# Binding a strand edge and helix on 4a-hydroxytetrahydrobiopterin dehydratase

An exposed β-strand offers backbone hydrogen bonds that water already satisfies, so a binder has to replace them in good geometry while fitting its side chains to the surroundings. On 4a-hydroxytetrahydrobiopterin dehydratase from Bacterioplanes sanyensis, those surroundings include a partly hydrophobic helix and a stretch rich in acids and histidines.

Target sequence: MSDKLSDDAIQAALSTLPQWQQQMLQGVAALQKDFRFNDFASAMAFAQQVAKLADEHDHHPQLTITYGHVEVLWWSHDVNGISQRDVRLAELCEGL

Starting 90-residue minibinder: DLSGLKRYRLELRGLRRVGPGRWEPKPDPAIITVYTLMSLDAVAASIADAYLAAGWVEVPSQSDNPNARELTLEGKRRIRITFREEPRDN

Here is the predicted structure of the unmutated complex.
Amino acid sequence: MSDKLSDDAIQAALSTLPQWQQQMLQGVAALQKDFRFNDFASAMAFAQQVAKLADEHDHHPQLTITYGHVEVLWWSHDVNGISQRDVRLAELCEGL
Amino acid sequence: DLSGLKRYRLELRGLRRVGPGRWEPKPDPAIITVYTLMSLDAVAASIADAYLAAGWVEVPSQSDNPNARELTLEGKRRIRITFREEPRDN
């Protein structure tokens, strides 16, 4: 079971994920990054890679696709915040 | 600026096998919001094509909702993706 990260643990994780930030979503902390692409098709392909990754780890992000952008939000419903699983999945997104 | 774009909500759920030929969706979907000029069918086709290219196969969907579309895909797992156009308030 992943535990909710403390504020200090979140900041430590963000120091290794420099283009990620903490975003509050209706009072719940999430890890957020906006990935940029040259066109809609590239953004869609990336979002689908993230969705496949999420399905493989049985943990799903919130994704928003617009022309040239994919916003990825990782958070854990079971702890109402950010867990180590969210950090791991954010790191794996960087390898896609 | 998202003005004039359609907004779609996609919900991707893993399916759990609960018996011979019976599958139950997991309760926690990936939620994907798409802003685009593309039609619902074009968005669904784009998604399906990516899975087919990755070696998945489409299996029959049981949805008959005219305001939604559903894909059921089988690969290492079975998943269901539902597509719905959402009203916009911009």

All structures and outcomes here were computed, with each change judged from a predicted interface and nothing measured.

In the starting model, the binder's third strand paired with the target's strand through backbone hydrogen bonds to L63 and I65. The binder's helix lay against target M44, Q48 and K52, and its loop residues K26 and R77 reached the target's acidic patch at D55 and D58. Each design below mutated the current lead, initially this starting binder.

## The acidic patch and the paired strand

Design 1 combined L2P, K26R and I79F, which were predicted to be detrimental to binding. Binder K26 had formed a salt bridge with target D58, while L2 only grazed the target and I79 had no stable contact. Arginine keeps the charge, yet the variant could not be placed confidently, leaving the cause open.

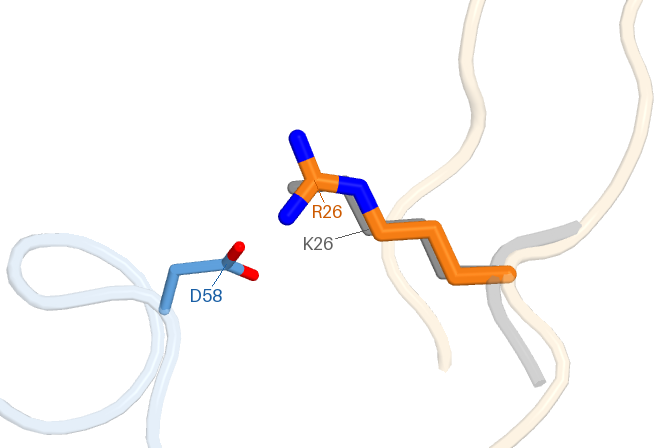
K26R near target D58, with the variant laid onto the earlier pose, the old side chain gray, the new one orange and target residues blue. Each close-up shows one of several predicted models, with close polar atoms joined by dashes; the text counts only contacts that most of the models share.

Grafting K26L and T36V onto the lead in design 2 loosened its predicted grip. Leucine gave up the salt bridge to target D58, while valine kept threonine's packing on target F40. Binder K76 also came near target K52, a potentially repulsive pairing, so the lost bridge was only one suspect.

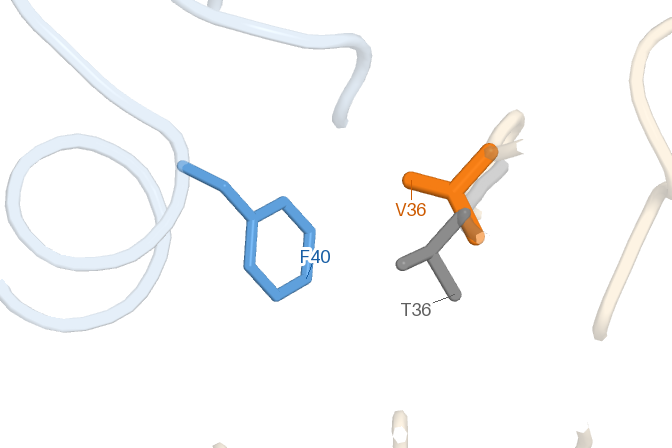
T36V beside target F40.

For design 3, with D28T, Y35P and I47L, the predicted call was no real difference. Binder T28 packed on target H60 in place of a backbone hydrogen bond, and L47 kept the contacts with target M44 and Q48. Proline, which has no amide hydrogen, lost the backbone bond to target I65 but still packed on T64 and T66. New packing by binder S46 on target F40 and binder A50 on target A45 may have compensated. The lead stayed unchanged.

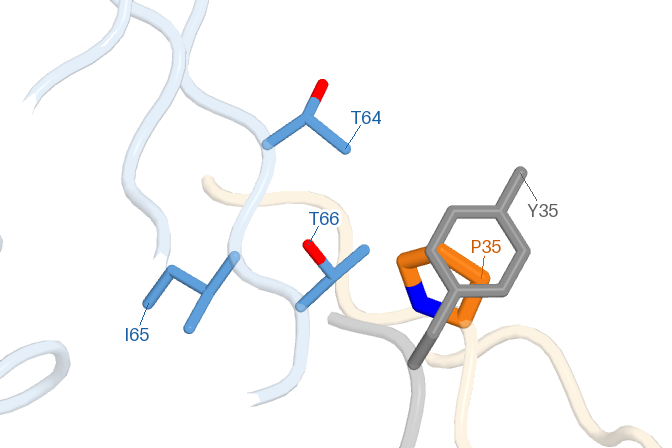
Y35P with target T64, I65 and T66.

Design 4 introduced V34I, Y35I and T36S, and the prediction flagged an affinity loss. Binder I34 still packed on target F40 and I65. I35 kept the backbone bond and the contact with target T66 but no longer reached T64, and serine, a methyl short of threonine, let go of target F40. Thinner packing along the strand was a plausible cause.

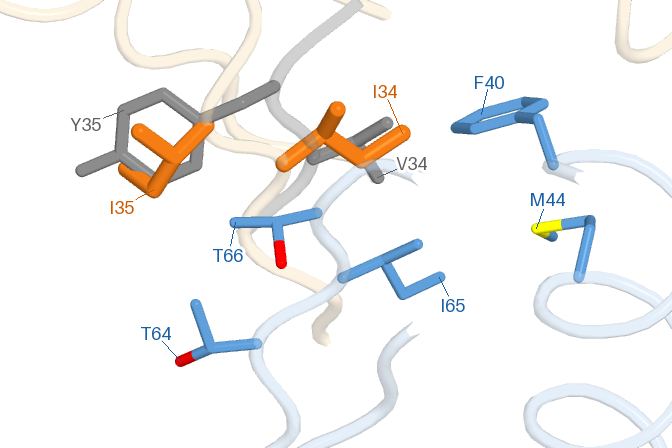
Y35I and V34I with target F40, M44, T64, I65 and T66.

In design 5, K26V and V34W seemed to hurt modelled binding badly, and no reliable complex emerged. Valine at 26 could not form a salt bridge to target D58. Tryptophan may also have been too large for the space binder V34 had occupied against target F40 and I65.

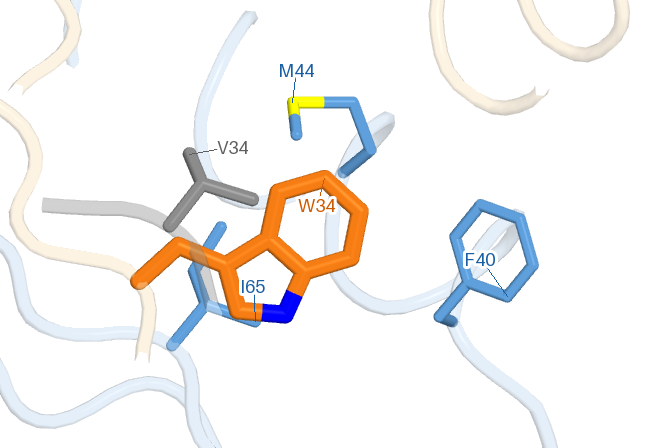
V34W with target F40, M44 and I65.

With G14R and I32F in design 6, predicted binding worsened. Binder G14, on the first strand, had only brushed target D55, whereas I32 had packed on target L63 and I65. A rigid ring might fit poorly against those aliphatic side chains, but without a trustworthy pose I could not separate that from the arginine's effect.

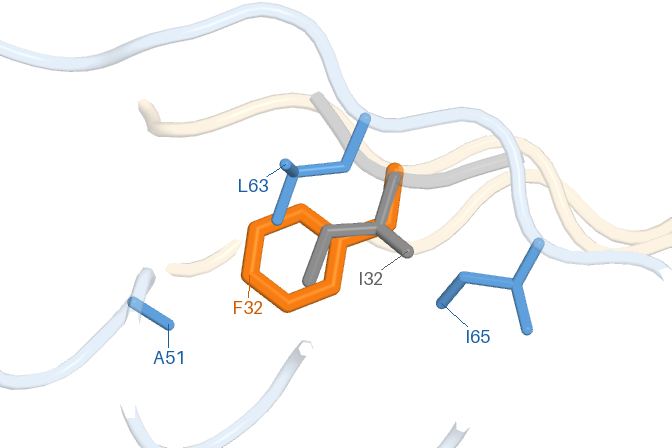
I32F with target A51, L63 and I65.

Design 7's D28Y, Y35G and Y51L were computed to be detrimental. Binder Y28 kept the backbone bond to target H60 and added packing there. Glycine retained the bond to target I65 but had no side chain to cover T64 and T66, and binder L51 left target K52 and merely skimmed Q48. The lost coverage probably outweighed the gain, and glycine is also a poor strand former.

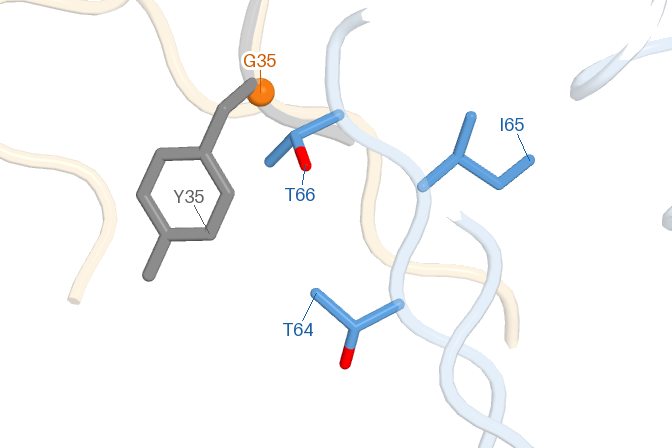
Y35G with target T64, I65 and T66.

## The strand pairing and the histidine loop

Adding A30K, I31D and S46V in design 8 greatly loosened the predicted grip, leaving no dependable pose. Binder A30 had rested on target H60, I31 had bonded to target L63 through its backbone, and S46 had hardly met target M44. Aspartate favors strands much less than isoleucine does, so it may have unsettled the pairing.

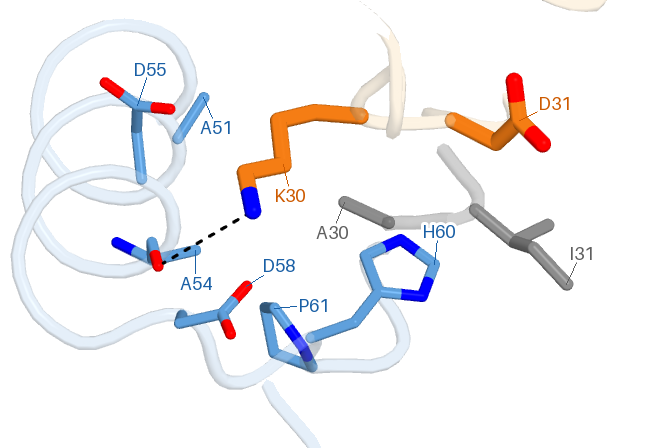
A30K and I31D with target A51, A54, D55, D58, H60 and P61.

For I31R, Y35D and Y51L in design 9, the computed verdict was much worse. Two residues that had paired with the target's backbone became charged, and the tyrosine that had lain on target K52 was shortened. The binding mode was too uncertain to show which mattered.

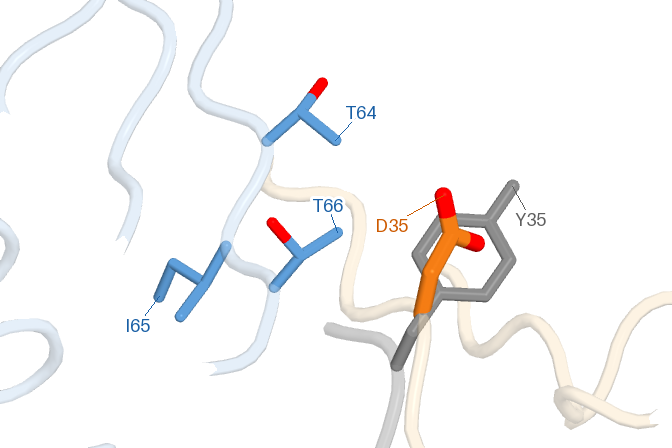
Y35D with target T64, I65 and T66.

Design 10 carried A30R, Y35K and R77K, and was flagged for a predicted loss of affinity. Binder R77 had formed salt bridges with target D55 and D58 and a hydrogen bond to the D55 backbone, a network that lysine's single amine might struggle to reproduce. The contacts at target H60, T64 and T66 were also at stake, and no convincing pose resolved the matter.

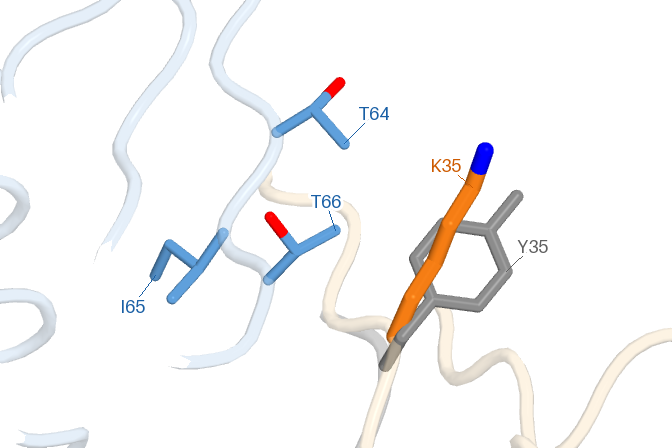
Y35K with target T64, I65 and T66.

I31A and I32T, in design 11, appeared to hurt predicted binding severely, with no settled placement on the target. Alanine could still offer backbone bonds to target L63, but it supports a strand less well. Threonine put a hydroxyl where binder I32 had met the nonpolar target L63 and I65.

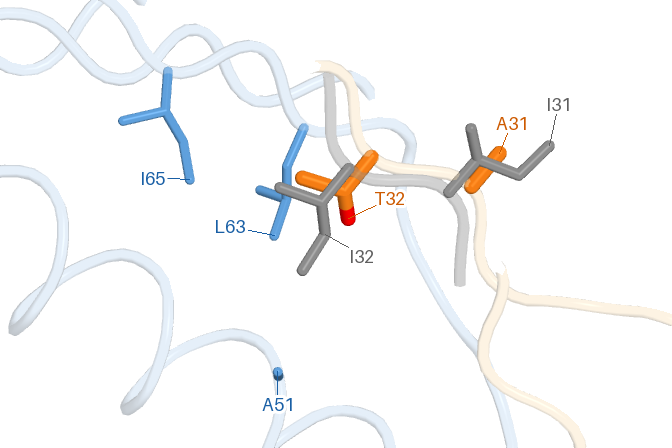
I32T and I31A with target A51, L63 and I65.

When design 12 brought in I31V, I32V and Y35T, modelled binding worsened sharply and the pose was again uncertain. All three replacements suit strands, so strand propensity alone could not explain the results in this segment. Each was also smaller, suggesting that side-chain fit mattered, including against target L63, I65, T64 and T66.

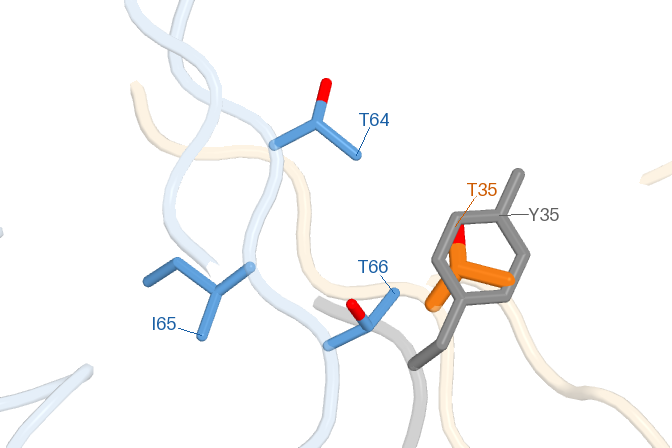
Y35T with target T64, I65 and T66.

Design 13's P29H and I32Y were predicted to be strongly detrimental, and gave no credible complex. Binder P29 had scarcely touched target H60 but may have shaped the loop entering the strand. Tyrosine brought bulk and a hydroxyl toward target L63 and I65. Larger and smaller residues at 32 had now both accompanied losses, consistent with a snug fit for isoleucine, though never as lone mutations.

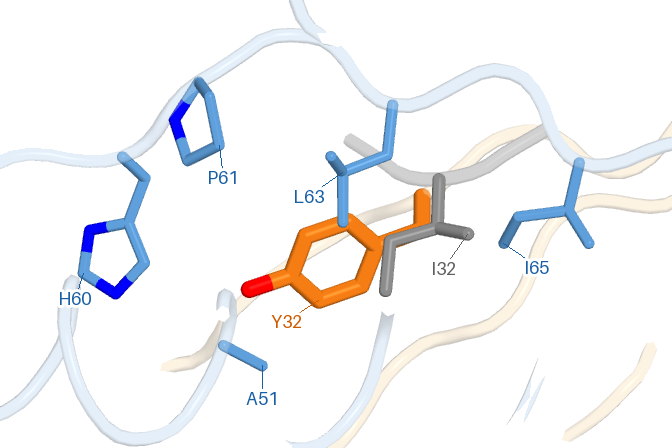
I32Y with target A51, H60, P61, L63 and I65.

## The helix face and the binder's scaffold

Grafting G14P and I47W onto the lead in design 14 greatly improved its predicted grip. Binder W47 kept isoleucine's packing on target M44 and Q48 and extended to target A51, where the small side chain presumably left room for a broad indole. Binder P14 packed on target H60, whereas glycine had only grazed D55. Binder S46 also gained hydrogen bonds to target Q48, and binder Y51 gained one to target D55. The two mutations shared the credit, and this became the current lead.

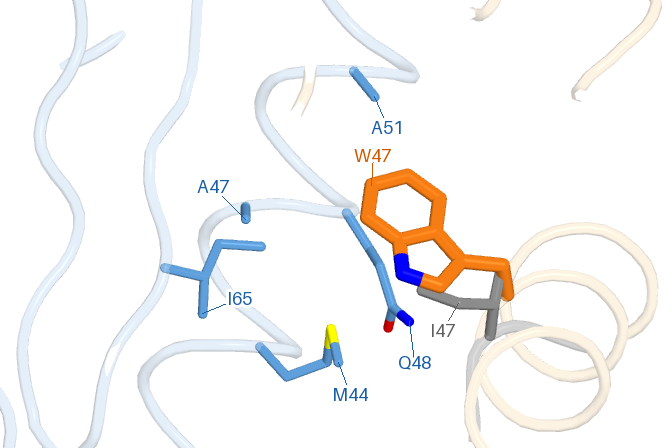
I47W with target M44, A47, Q48, A51 and I65.

For design 15, with R22V, D41E and F83W, the predicted call was better. None of these positions held a stable target contact before or after. Elsewhere, binder D28 gained a hydrogen bond to target H77, and binder W47 added packing on target A47. A subtle adjustment of the fold was possible, but the contacts did not reveal how the mutations acted. All three were carried forward into the new lead.

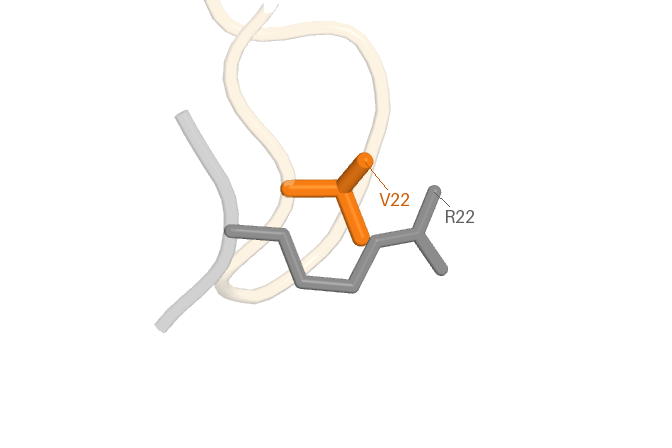
R22V, with no target residue close enough to be drawn.

## The rim of the interface

Design 16 added A30K and T33Q, and the model flagged an affinity loss. Where alanine had touched only target H60, lysine also reached target A51, A54 and P61 and formed a salt bridge with D55. Glutamine kept the strand pairing and added a hydrogen bond to target T64, while binder I31 picked up target Q62. However, binder P14 lost target H60 and binder I32 lost target I65. The longer side chains may have bought their contacts by displacing better packing.

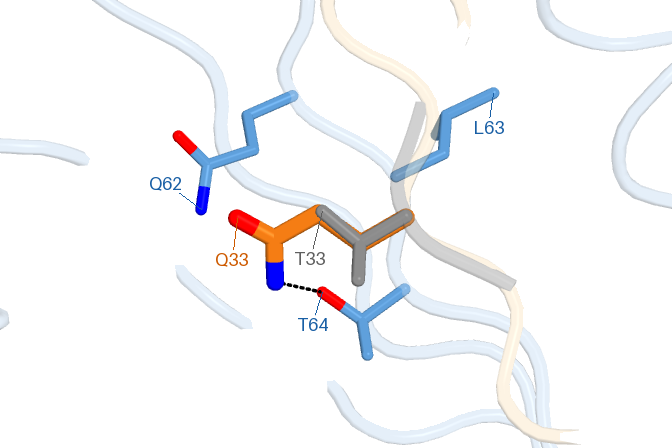
T33Q with target Q62, L63 and T64.

L2I, Y35R and R77W in design 17 seemed neutral for predicted binding, and were not kept. Binder position 2 lost its packing on target T66, and R35 kept T66 and the backbone bond to I65 but left T64. Tryptophan abandoned binder R77's salt bridge to target D58 and its bonds to the backbone of D55 and E56. Binder I32 also lost target I65, and binder W56 lost target D55. The contacts did not explain why this cost so little.

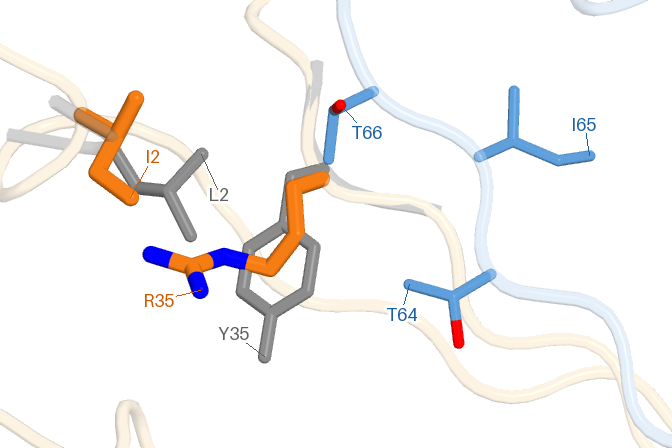
Y35R and L2I with target T64, I65 and T66.

With K26L and Y35H in design 18, predicted binding held about level and the lead stood. Histidine kept the backbone bond to target I65 and the packing on T66, but not T64. The salt bridge from binder 26 to target D58 vanished, as did packing by binder L2, W56 and R77. Since K26L had accompanied a loss in design 2, that bridge was evidently dispensable in at least some settings.

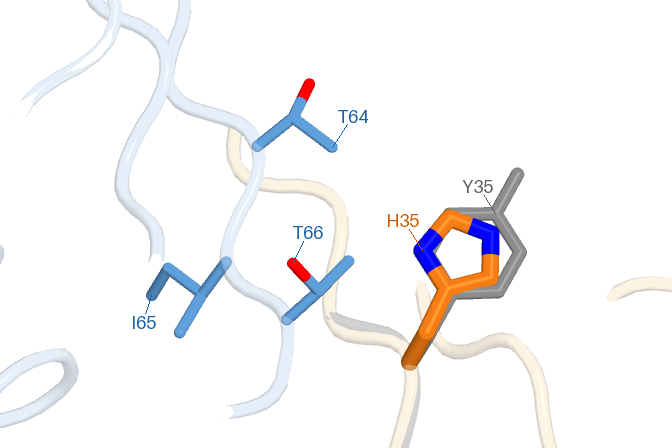
Y35H with target T64, I65 and T66.

## The whole interface

The best binder overall was design 15, carrying G14P, R22V, D41E, I47W and F83W. It was predicted to bind far better than the start, with a confidently modelled interface.

Final sequence: DLSGLKRYRLELRPLRRVGPGVWEPKPDPAIITVYTLMSLEAVAASWADAYLAAGWVEVPSQSDNPNARELTLEGKRRIRITWREEPRDN

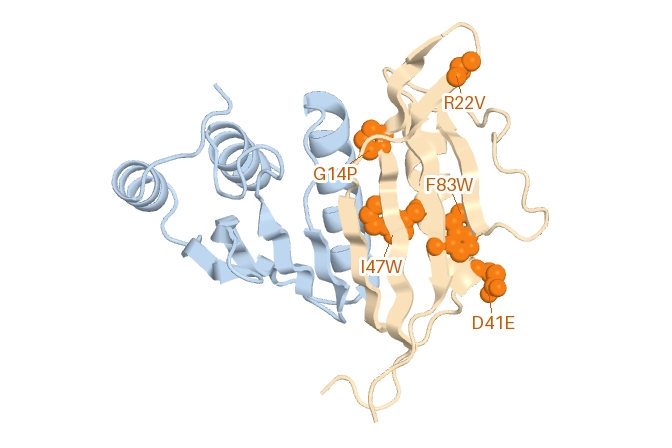
The final complex, with the target pale blue, the binder pale orange and side chains that differ from the start shown as orange spheres.

The predictions favored a binder strand paired with the target backbone at P61, L63 and I65, with isoleucine at binder 31 and 32 and threonine at 33. Binder I32, V34, T36 and M38 supplied mostly nonpolar cover for target L63, I65 and F40. The large predicted gain came with tryptophan at binder 47, spread across the target helix from M44 to A51, together with proline at 14 against target H60. Binder S46, Y51 and D28 added hydrogen bonds to target Q48, D55 and H77.

The rim looked more forgiving. Tyrosine at binder 35 covered target T64 and T66, but proline, arginine and histidine each appeared there in a neutral design. Binder K26 and R77 complemented target D58, although either could be lost from the improved lead at little predicted cost.

The predictions argued against replacing binder I31 or I32, putting tryptophan at 34, or swapping A30 for a long basic side chain. Those warnings all came from combined mutations, so they mark risky positions without proving individual causes.